Q: The target is the bacterial co-chaperonin GroES.
Target sequence: MKVRPLGSRLLIKPITEEKRTEGGIVLPDTAKEKPMKAEVIAVGNIEDSDIEINVGDKVIFSKYSGTEIKIEDEDYIIIDLDDILAKIED
Starting antibody Fv, numbered sequentially along each chain: VH: QVQLVESGPALVKPTQTLTLTCSFSGFSLSDDTLRDSWIRQPPGKALEWLALIKDSGRKFYSSSLKTRLTISKDTSKSQVVLTMTNMDPVDTATYYCARMYRSESEGGRLKELWGRGTLVTVSS VL: QPVLTQPPSASGTPGQRVTISCSGSSSNFKDSRVSWYQQVPGTAPKLLIYGSDKRASGVPDRFSGSKSATSASLAISGLQSEDEADYYCAALILGPDSSRVFGGGTKLTVL

In silico complex, binder last:
Amino acid sequence: MKVRPLGSRLLIKPITEEKRTEGGIVLPDTAKEKPMKAEVIAVGNIEDSDIEINVGDKVIFSKYSGTEIKIEDEDYIIIDLDDILAKIED
Amino acid sequence: QVQLVESGPALVKPTQTLTLTCSFSGFSLSDDTLRDSWIRQPPGKALEWLALIKDSGRKFYSSSLKTRLTISKDTSKSQVVLTMTNMDPVDTATYYCARMYRSESEGGRLKELWGRGTLVTVSS
Amino acid sequence: QPVLTQPPSASGTPGQRVTISCSGSSSNFKDSRVSWYQQVPGTAPKLLIYGSDKRASGVPDRFSGSKSATSASLAISGLQSEDEADYYCAALILGPDSSRVFGGGTKLTVL
């Protein structure tokens, strides 16, 4: 099943990271309940947008933004480009 | 044929609230409006963005001024309104409205039409 | 510490190519697309370039734009006396409270 966002929207997949200190200690699961990071899976009509966004980009998005959907038992979010706060560099 | 006209008071006193109206005419239903914006320019100084409203109704404000600004759109009147509270003499500027849109008749490129601007003087 | 920095002035003679730079101070500028505006004194601004390198409707092809991670450039080839104006770059800078900003403007003189 493939989803293509309409308008200036993105399909993003939240990245659930274990939070670690520099010593390798895993943080509590409550830090994972509402991830702020995601990977861009698909893009809508963004060629005239003010921000460069491509499939495969890692992004930080606005907390509680977008619409959660489940595709084949995986969690995704459809989100407006305006709710993207940053791109993460590798 | 398409036109934007700013209207509002030319003179306000410090602490008063400014209300500016942008009236649109000549646009067709086939025109694809992306957003409407307010921008100001103090005499002899650079442009400063104030606010915009997207066709979706989503609103954005200058981070430094956002507690003083409200933008709204009335599609039945073809108007976009900016309200700015607690005016100060440093807010003296020409205020512009602008529309970014795409017209089928113009080959798919974007265009941004600006009004002529309205000078607002804030003085006691 | 302006968010977008432009030279205050630039000049050229008719027929020359001139460039106007726009430097972003934020690390998030690398992700921005830049717009360029022309303002003839006493008139409203006119959009020249959007999306960093796309010409707006009705803009001659002698105007062009480009963008790197830290800077954007407007180029005017075949300079004409009617190009004498103020030029502004503009961008959306991402952040927790994203902001749309203009550069300080560049006064272009055609000698």
């Amino acid at each position: 099943m493939k989803v293509r966002p309409l308008g200036s929207r993105l399909l993003i997949k939240p990245i659930t990271e274990e939070k670690r200190t520099e010593g390798g200690i895993v943080l509590p699961d409550t830090a994972k309940e509402k991830p702020m990071k995601a990977e861009v899976i698909a893009v809508g009509n963004i060629e005239d947008s003010d921000i460069e966004i491509n499939v495969g980009d890692k992004v930080i998005f606005s907390k509680y933004s977008g619409t959660e959907i489940k595709i084949e038992d995986e969690d995704y979010i459809i989100i407006d480009l305006d709710d993207i706060l940053a791109k993460i560099e590798d | 044929q398409v036109q934007l006209v700013e209207s509002g008071p030319a003179l306000v006193k410090p602490t008063q609230t400014l209300t500016l109206t942008c009236s649109f005419s000549g646009f067709s239903l086939s025109d694809d409006t992306l957003r409407d914006s307010w921008i100001r320019q103090p005499p002899g100084k650079a442009l400063e963005w104030l606010a915009l409203i997207k066709d979706s109704g989503r609103k954005f404000y200058s981070s430094s001024l956002k507690t003083r600004l409200t933008i709204s759109k009335d599609t039945s009147k073809s108007q976009v309104v900016l309200t700015m509270t607690n005016m100060d003499p440093v807010d003296t500027a020409t205020y512009y409205c602008a529309r970014m849109y795409r017209s089928e008749s113009e080959g798919g490129r974007l265009k941004e039409l600006w009004g002529r601007g309205t000078l607002v003087t804030v003085s006691s | 510490q302006p968010v977008l920095t432009q030279p205050p002035s630039a000049s050229g003679t008719p027929g020359q190519r001139v460039t106007i730079s726009c430097s972003g101070s934020s690390s998030n500028f690398k992700d921005s697309r830049v717009s360029w505006y022309q303002q003839v004194p006493g008139t409203a601004p006119k959009l020249l370039i959007y999306g960093s390198d796309k010409r707006a409707s009705g803009v001659p092809d002698r105007f062009s734009g480009s963008k790197s991670a830290t800077s954007a450039s407007l180029a005017i080839s075949g300079l004409q006396s009617e190009d004498e104006a103020d030029y502004y770059c503009a961008a959306l800078i991402l952040g927790p409270d994203s902001s749309r900003v203009f550069g300080g403007g560049t006064k272009l003189t055609v000698l």

A: All structures and binding outcomes here are computed estimates, untested by experiment.

Q: The first step is VL p.Leu94Asn in CDR-L3, where leucine packs against target Ile51 and Leu85. How does the variant fare against the starting design?

A: It is predicted to fare far worse, and the start remains the incumbent. No reliable bound structure emerges. A polar amide probably cannot replace leucine against these hydrophobic side chains.

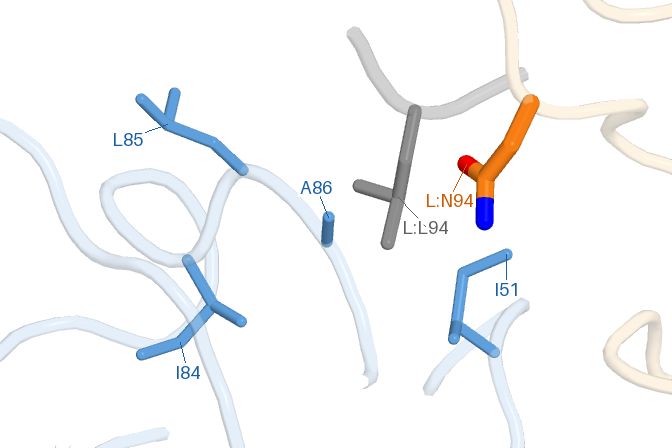
VL p.Leu94Asn beside target Ile51, Ile84, Leu85 and Ala86, with the old side chain gray, the new one orange and target residues blue. The close-ups each come from a single predicted structure, whose polar contacts are dashed; the description keeps to bonds found in a majority of the models.

Q: VH Arg35 in CDR-H1 forms a salt bridge with target Asp50. Which way does affinity move with VH p.Arg35Lys?

A: Predicted affinity stays about level, so the incumbent stands. Lysine keeps both the positive charge and the bridge.

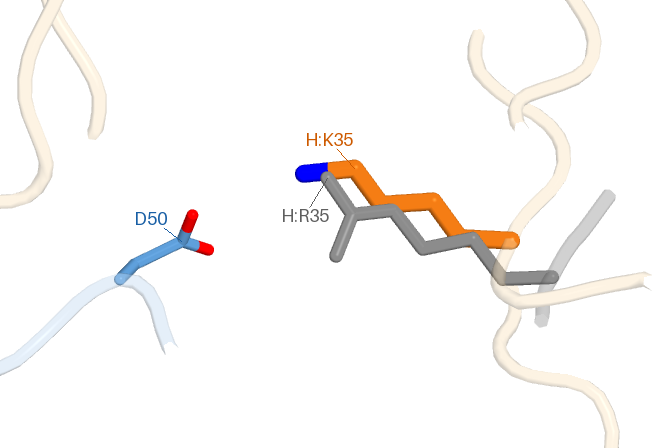
VH p.Arg35Lys beside target Asp50.

Q: VL Leu92 in CDR-L3 rests on target Asp50 and Ile51. Should I prioritize VL p.Leu92Arg?

A: Yes, predicted binding rises, and this becomes the incumbent. Arginine keeps that packing, bridges to target Asp82 and hydrogen-bonds to the backbone of target Leu81, Asp82 and Ile84. Its long stem apparently does leucine's job while its charged tip reaches an acidic helix. VH Lys54 also gains contacts with target Ser8 and Asp80, though VL Arg33 loses its bridge to target Glu52.

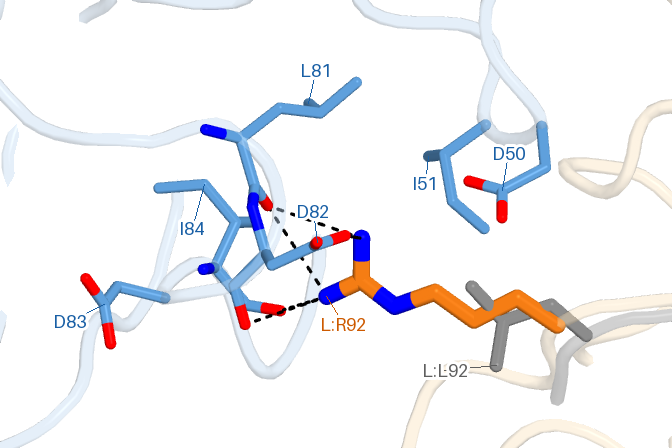
VL p.Leu92Arg beside target Asp50, Ile51 and Leu81 through Ile84.

Q: Next come VL p.Lys30Ile, p.Arg33Tyr and p.Arg92Ala together. In CDR-L1, Lys30 pairs with target Glu89, and Arg33 lies along the target's Ile46 to Glu52 loop. VL Arg92 makes the contacts just described. Does the variant hold on as well?

A: No, its predicted hold is far weaker, with no dependable pose, and it is dropped. Removing three positive charges from an acidic interface is a plausible cause, but their shares cannot be separated.

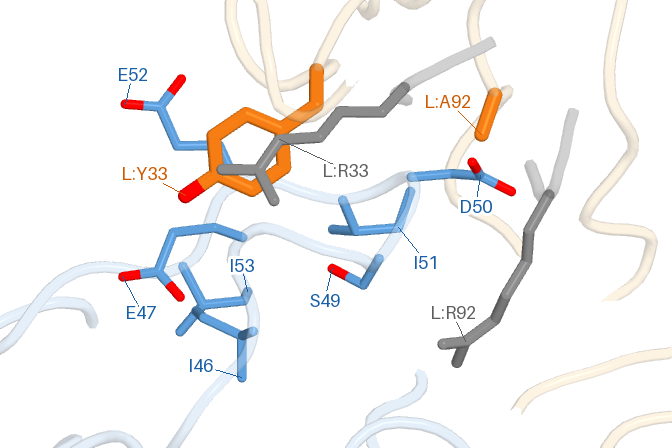
VL p.Arg33Tyr and p.Arg92Ala beside target Ile46, Glu47 and Ser49 through Ile53.

Q: VH Asp32 in CDR-H1 has no stable target contact, while VH Arg35 bridges to target Asp50. Is VH p.Asp32Glu with p.Arg35Lys likely to hurt?

A: No, the predicted interaction stays about the same, and neither is kept. VH Glu32 also finds no steady partner, and VH Lys35 only grazes target Asp50. VL Arg92 now bridges to that aspartate, which may compensate.

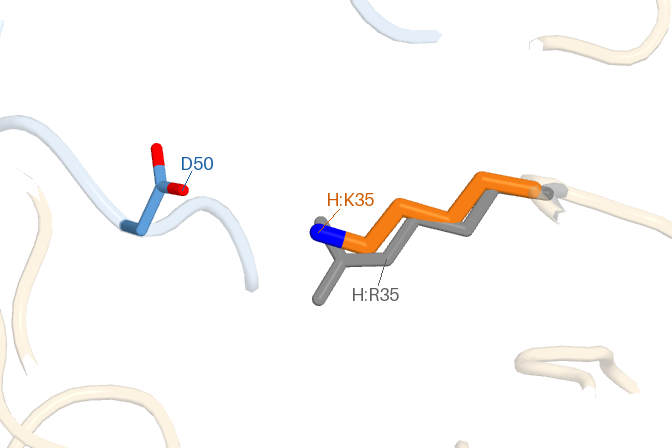
VH p.Arg35Lys beside target Asp50.

Q: Suppose VH p.Arg35Lys goes into this incumbent alone, again replacing the arginine paired with target Asp50. Is that an upgrade?

A: It is predicted to be a wash, leaving the incumbent in place. Lysine has no lasting target contact, and VL Arg92 again picks up target Asp50. The bridge from VH position 35 looks dispensable here.

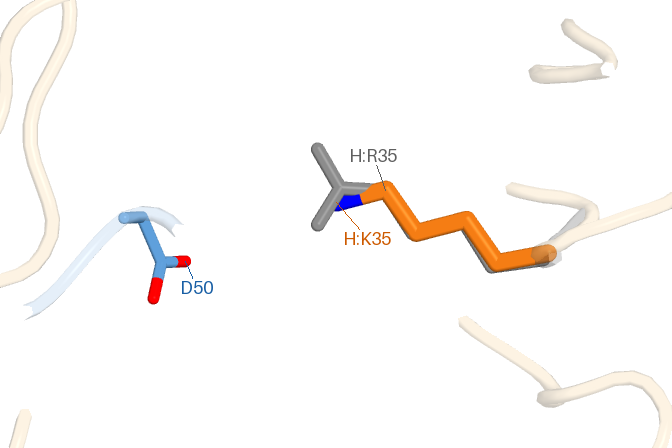
VH p.Arg35Lys and target Asp50.

Q: Now VH p.Arg35Lys joins VH p.Phe60Ser and VL p.Leu94Ile. Besides that Asp50 bridge, this affects VH Phe60 in CDR-H2, lying on target Asp82 and Asp83, and VL Leu94, lying on target Ile51 and Leu85 through Lys87. How does it fare?

A: It fares better in the predictions, and all three substitutions carry forward. VH Ser60 hydrogen-bonds to target Asp82, VL Ile94 keeps most of the hydrophobic packing, and VH Lys35 stays disengaged. A hydroxyl may suit a carboxylate better than a phenyl ring does, but no variant isolates that effect.

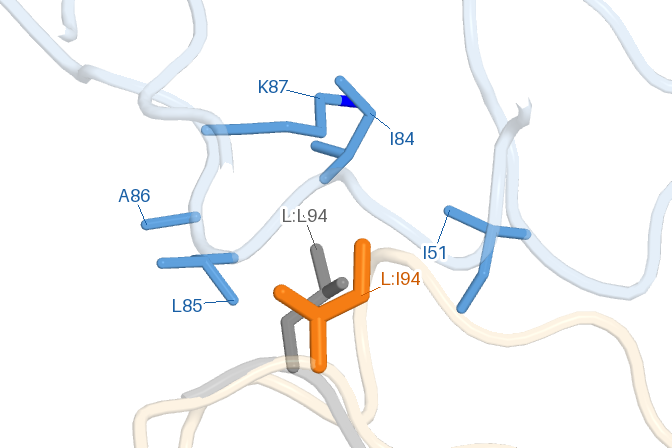
VL p.Leu94Ile beside target Ile51 and Ile84 through Lys87.

Q: VH Ser56 in CDR-H2 just brushes target Arg9 and Asp80. Where does affinity go with VH p.Ser56Thr?

A: Predicted affinity hardly moves, so serine stays. Threonine packs against target Arg9, and a few backbone hydrogen bonds appear elsewhere, but these gains seem to add little.

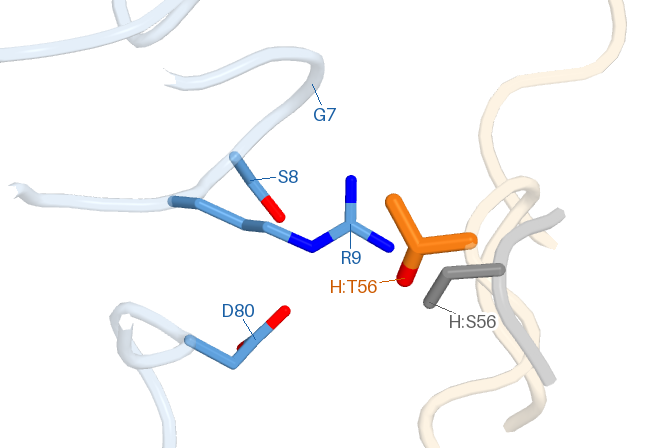
VH p.Ser56Thr beside target Gly7, Ser8, Arg9 and Asp80.

Q: VH Arg102 in CDR-H3 pairs with target Asp48. VL Asp31 in CDR-L1 pairs with target Lys87, sits near target Glu89 and bonds backbone to backbone with target Glu52. VL Gly95 in CDR-L3 makes a similar backbone bond with target Leu85. Should I prioritize VH p.Arg102Ser with VL p.Asp31Gln and p.Gly95Leu?

A: No, predicted binding falls sharply, and the set is discarded. The complex has no trustworthy pose. Lost charge pairs or added bulk at the glycine could each be responsible.

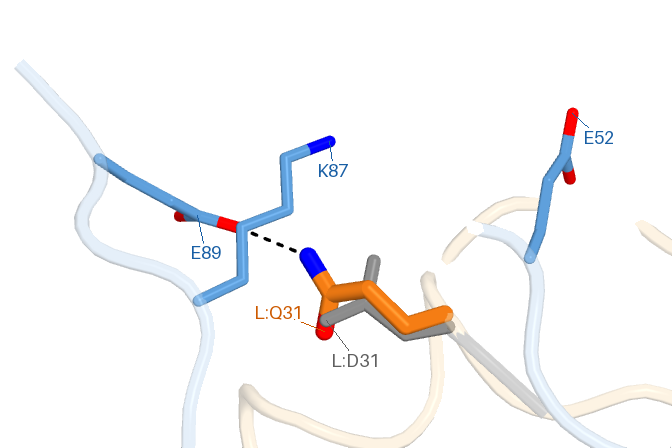
VL p.Asp31Gln beside target Glu52, Lys87 and Glu89.

Q: VL Arg100 in CDR-L3 bridges to target Asp50 and Asp82, and VH Arg102 to target Asp48. Does VH p.Arg102Gln with VL p.Arg100Trp hold on as well?

A: No, it is predicted to hold far less well, and the incumbent stays. Tryptophan packs and hydrogen-bonds with target Asp50 alone, while glutamine finds no steady partner. VH Lys54 also lets go of target Ser8 and Asp80. Neutral side chains probably serve these aspartates poorly, though either substitution could dominate.

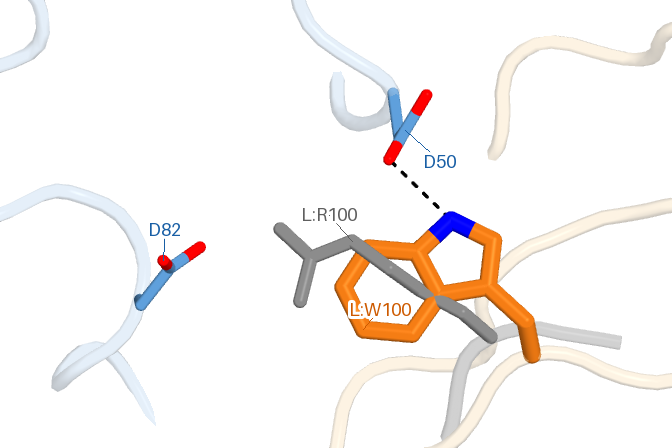
VL p.Arg100Trp beside target Asp50 and Asp82.

Q: VH Leu52 in CDR-H2 skims target Asp82, and VL Arg100 spans target Asp50 and Asp82. Is VH p.Leu52Gly with VL p.Arg100Lys likely to hurt?

A: Yes, predicted binding is worse, so neither is kept. Neither new residue keeps a stable target contact, and VH Ser60 loses its bond to target Asp82. Charge alone may not suffice, since lysine lacks arginine's broad hydrogen-bonding tip. Removing the leucine could also unsettle its neighbors.

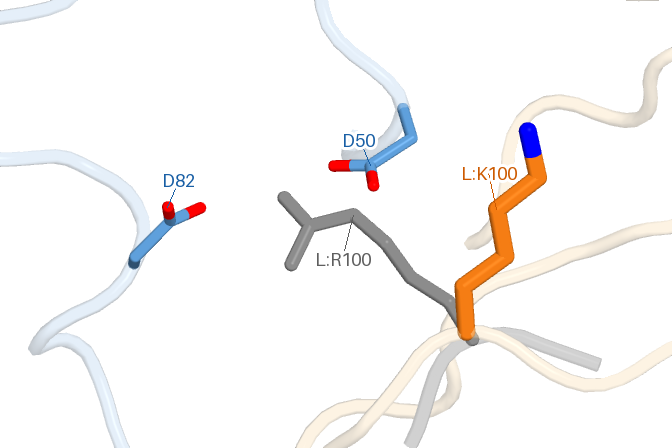
VL p.Arg100Lys beside target Asp50 and Asp82.

Q: Suppose VH p.Ser60Phe and VL p.Arg100Tyr replace the serine bonded to target Asp82 and the arginine bridging target Asp50 and Asp82. Is that an upgrade?

A: No, it is a large predicted downgrade and is set aside. Phenylalanine lies on target Asp82, and tyrosine packs and hydrogen-bonds with target Asp50. VH Lys54 shifts toward Asp50, leaving target Ser8 and Asp80. Every replacement of VL Arg100 so far accompanies a loss, which suggests it matters, although none comes alone.

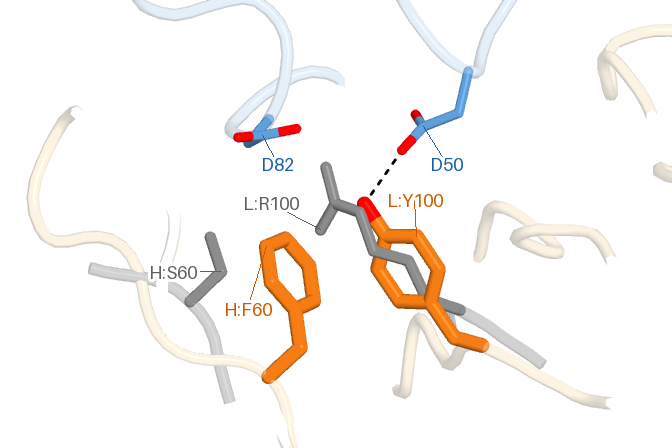
VL p.Arg100Tyr and VH p.Ser60Phe beside target Asp50 and Asp82.

Q: VL Gly95 hydrogen-bonds through its backbone to target Leu85. How does VL p.Gly95Phe fare alone?

A: It is predicted to fare far worse, so glycine stays. The backbone bond disappears, and phenylalanine makes only glancing contact with target Leu85 and Ala86. Glycine's small size or flexibility probably lets the loop meet this target strand, which also fits the earlier result involving leucine here.

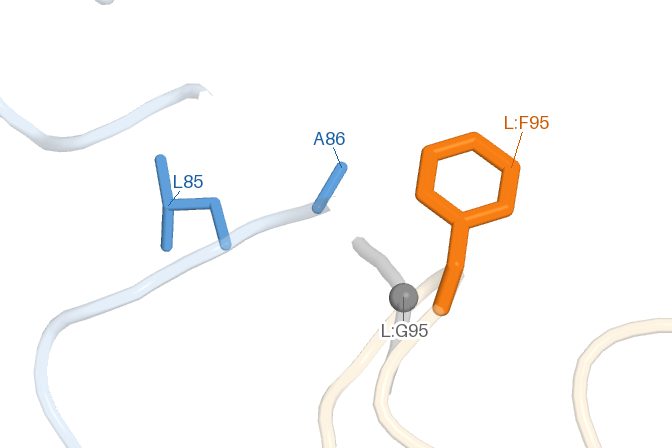
VL p.Gly95Phe beside target Leu85 and Ala86.

Q: VH Arg58 in CDR-H2 packs on target Asp80 and pairs with target Asp83. VL Ile94 covers target Ile51, Leu85 and Ala86. Which way does affinity move with VH p.Arg58Lys and VL p.Ile94Leu?

A: Predicted affinity moves upward, making this the incumbent. Both residues keep their predecessors' contacts. VL Lys54 and VL Arg92 gain hydrogen bonds to the backbone of target Glu47 and Asp82, respectively. Those also appear with VH p.Ser56Thr without benefit, so the contacts do not explain the gain, and neither substitution can be credited alone.

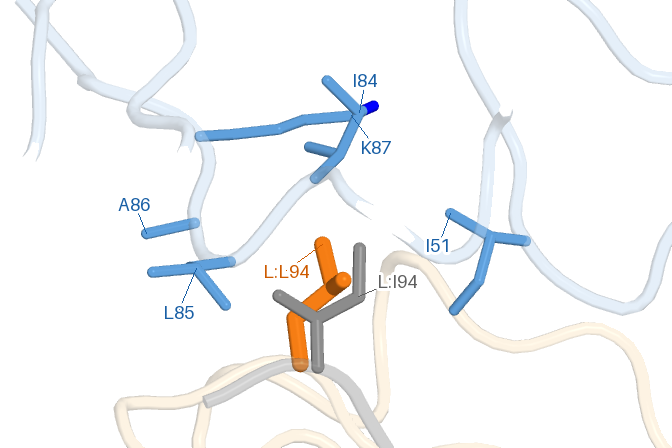
VL p.Ile94Leu beside target Ile51 and Ile84 through Lys87.

Q: VL Asp31 engages target Glu52 and Lys87. VL Arg33 hydrogen-bonds along the target loop from Ile46, packs on Asp50 through Glu52 and bridges to Glu52. Should I prioritize VL p.Asp31Glu with p.Arg33Gly?

A: No, predicted binding drops steeply, and the incumbent stands. Glutamate preserves aspartate's contacts, but glycine keeps only the backbone bond to target Asp50. VH Arg102 also loses its bridge to target Asp48. The missing VL arginine is the likelier cause, though it is not isolated.

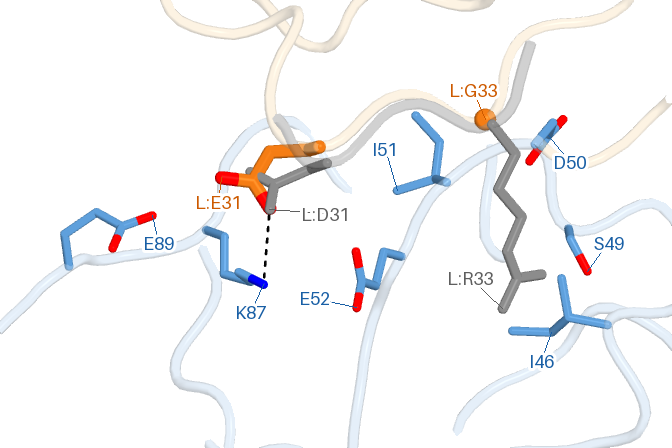
VL p.Arg33Gly and p.Asp31Glu beside target Ile46, Ser49 through Glu52, Lys87 and Glu89.

Q: VH Ser60 bonds to target Asp82, while VL Arg92 reaches across target Asp50 and Ile51 to Asp82 and the nearby backbone. With VH p.Ser60Phe and VL p.Arg92Leu, does the design hold on as well?

A: No, its predicted hold is far weaker, and both are rejected. Phenylalanine rests on target Asp82, and leucine retains only the packing on target Asp50 and Ile51. VH Lys54 again leaves target Ser8 and Asp80. This fits the earlier gain from VL Arg92 alone, though the phenylalanine may contribute.

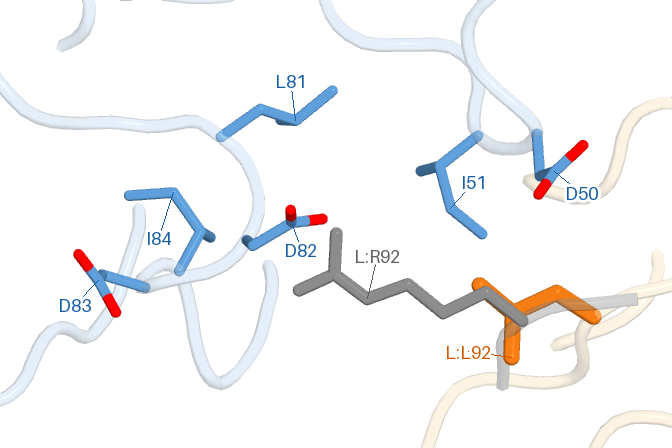
VL p.Arg92Leu beside target Asp50, Ile51 and Leu81 through Ile84.

Q: Which design is best overall?

A: The incumbent carrying VH p.Arg35Lys, p.Arg58Lys and p.Phe60Ser with VL p.Leu92Arg. It has a confidently modeled interface and is predicted to bind far better than the start.
Final sequence: VH: QVQLVESGPALVKPTQTLTLTCSFSGFSLSDDTLKDSWIRQPPGKALEWLALIKDSGKKSYSSSLKTRLTISKDTSKSQVVLTMTNMDPVDTATYYCARMYRSESEGGRLKELWGRGTLVTVSS VL: QPVLTQPPSASGTPGQRVTISCSGSSSNFKDSRVSWYQQVPGTAPKLLIYGSDKRASGVPDRFSGSKSATSASLAISGLQSEDEADYYCAARILGPDSSRVFGGGTKLTVL

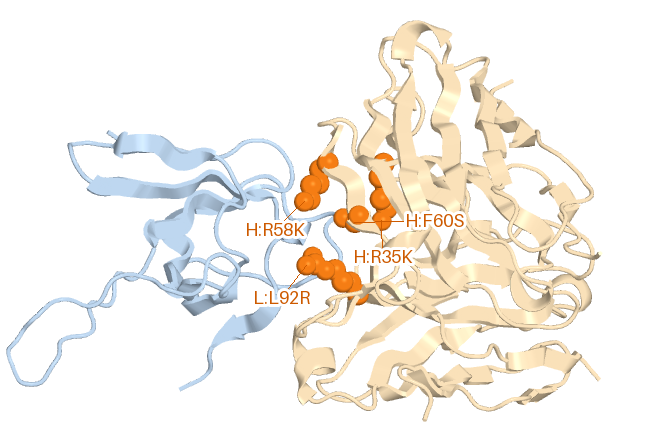
The whole final complex, with the target pale blue, the binder pale orange and side chains that differ from the start as orange spheres.

Q: What does this target want from a binder?

A: The predictions favor positive side chains facing its acidic loop and helix. The clearest case is VL Arg92, which combines packing, a salt bridge and bonds to the target backbone. Combined substitutions also support VL Arg33 along the loop, VL Arg100 between target Asp50 and Asp82 and, less directly, VH Arg102 at target Asp48. VH Lys54 and Lys58 meet the acids from target Asp80 to Asp83, with a small polar VH Ser60 alongside, and VL Lys30 and Asp31 complement target Glu89 and Lys87.

The hydrophobic patch at target Ile51 and Leu85 favors leucine or isoleucine at VL 94, followed by glycine at VL 95 for the backbone bond. VH 35 and 56 tolerate conservative substitutions. The predictions argue against a polar amide at VL 94, bulk at VL 95 and neutral replacements for the central arginines, and even lysine looks a doubtful substitute at VL 100.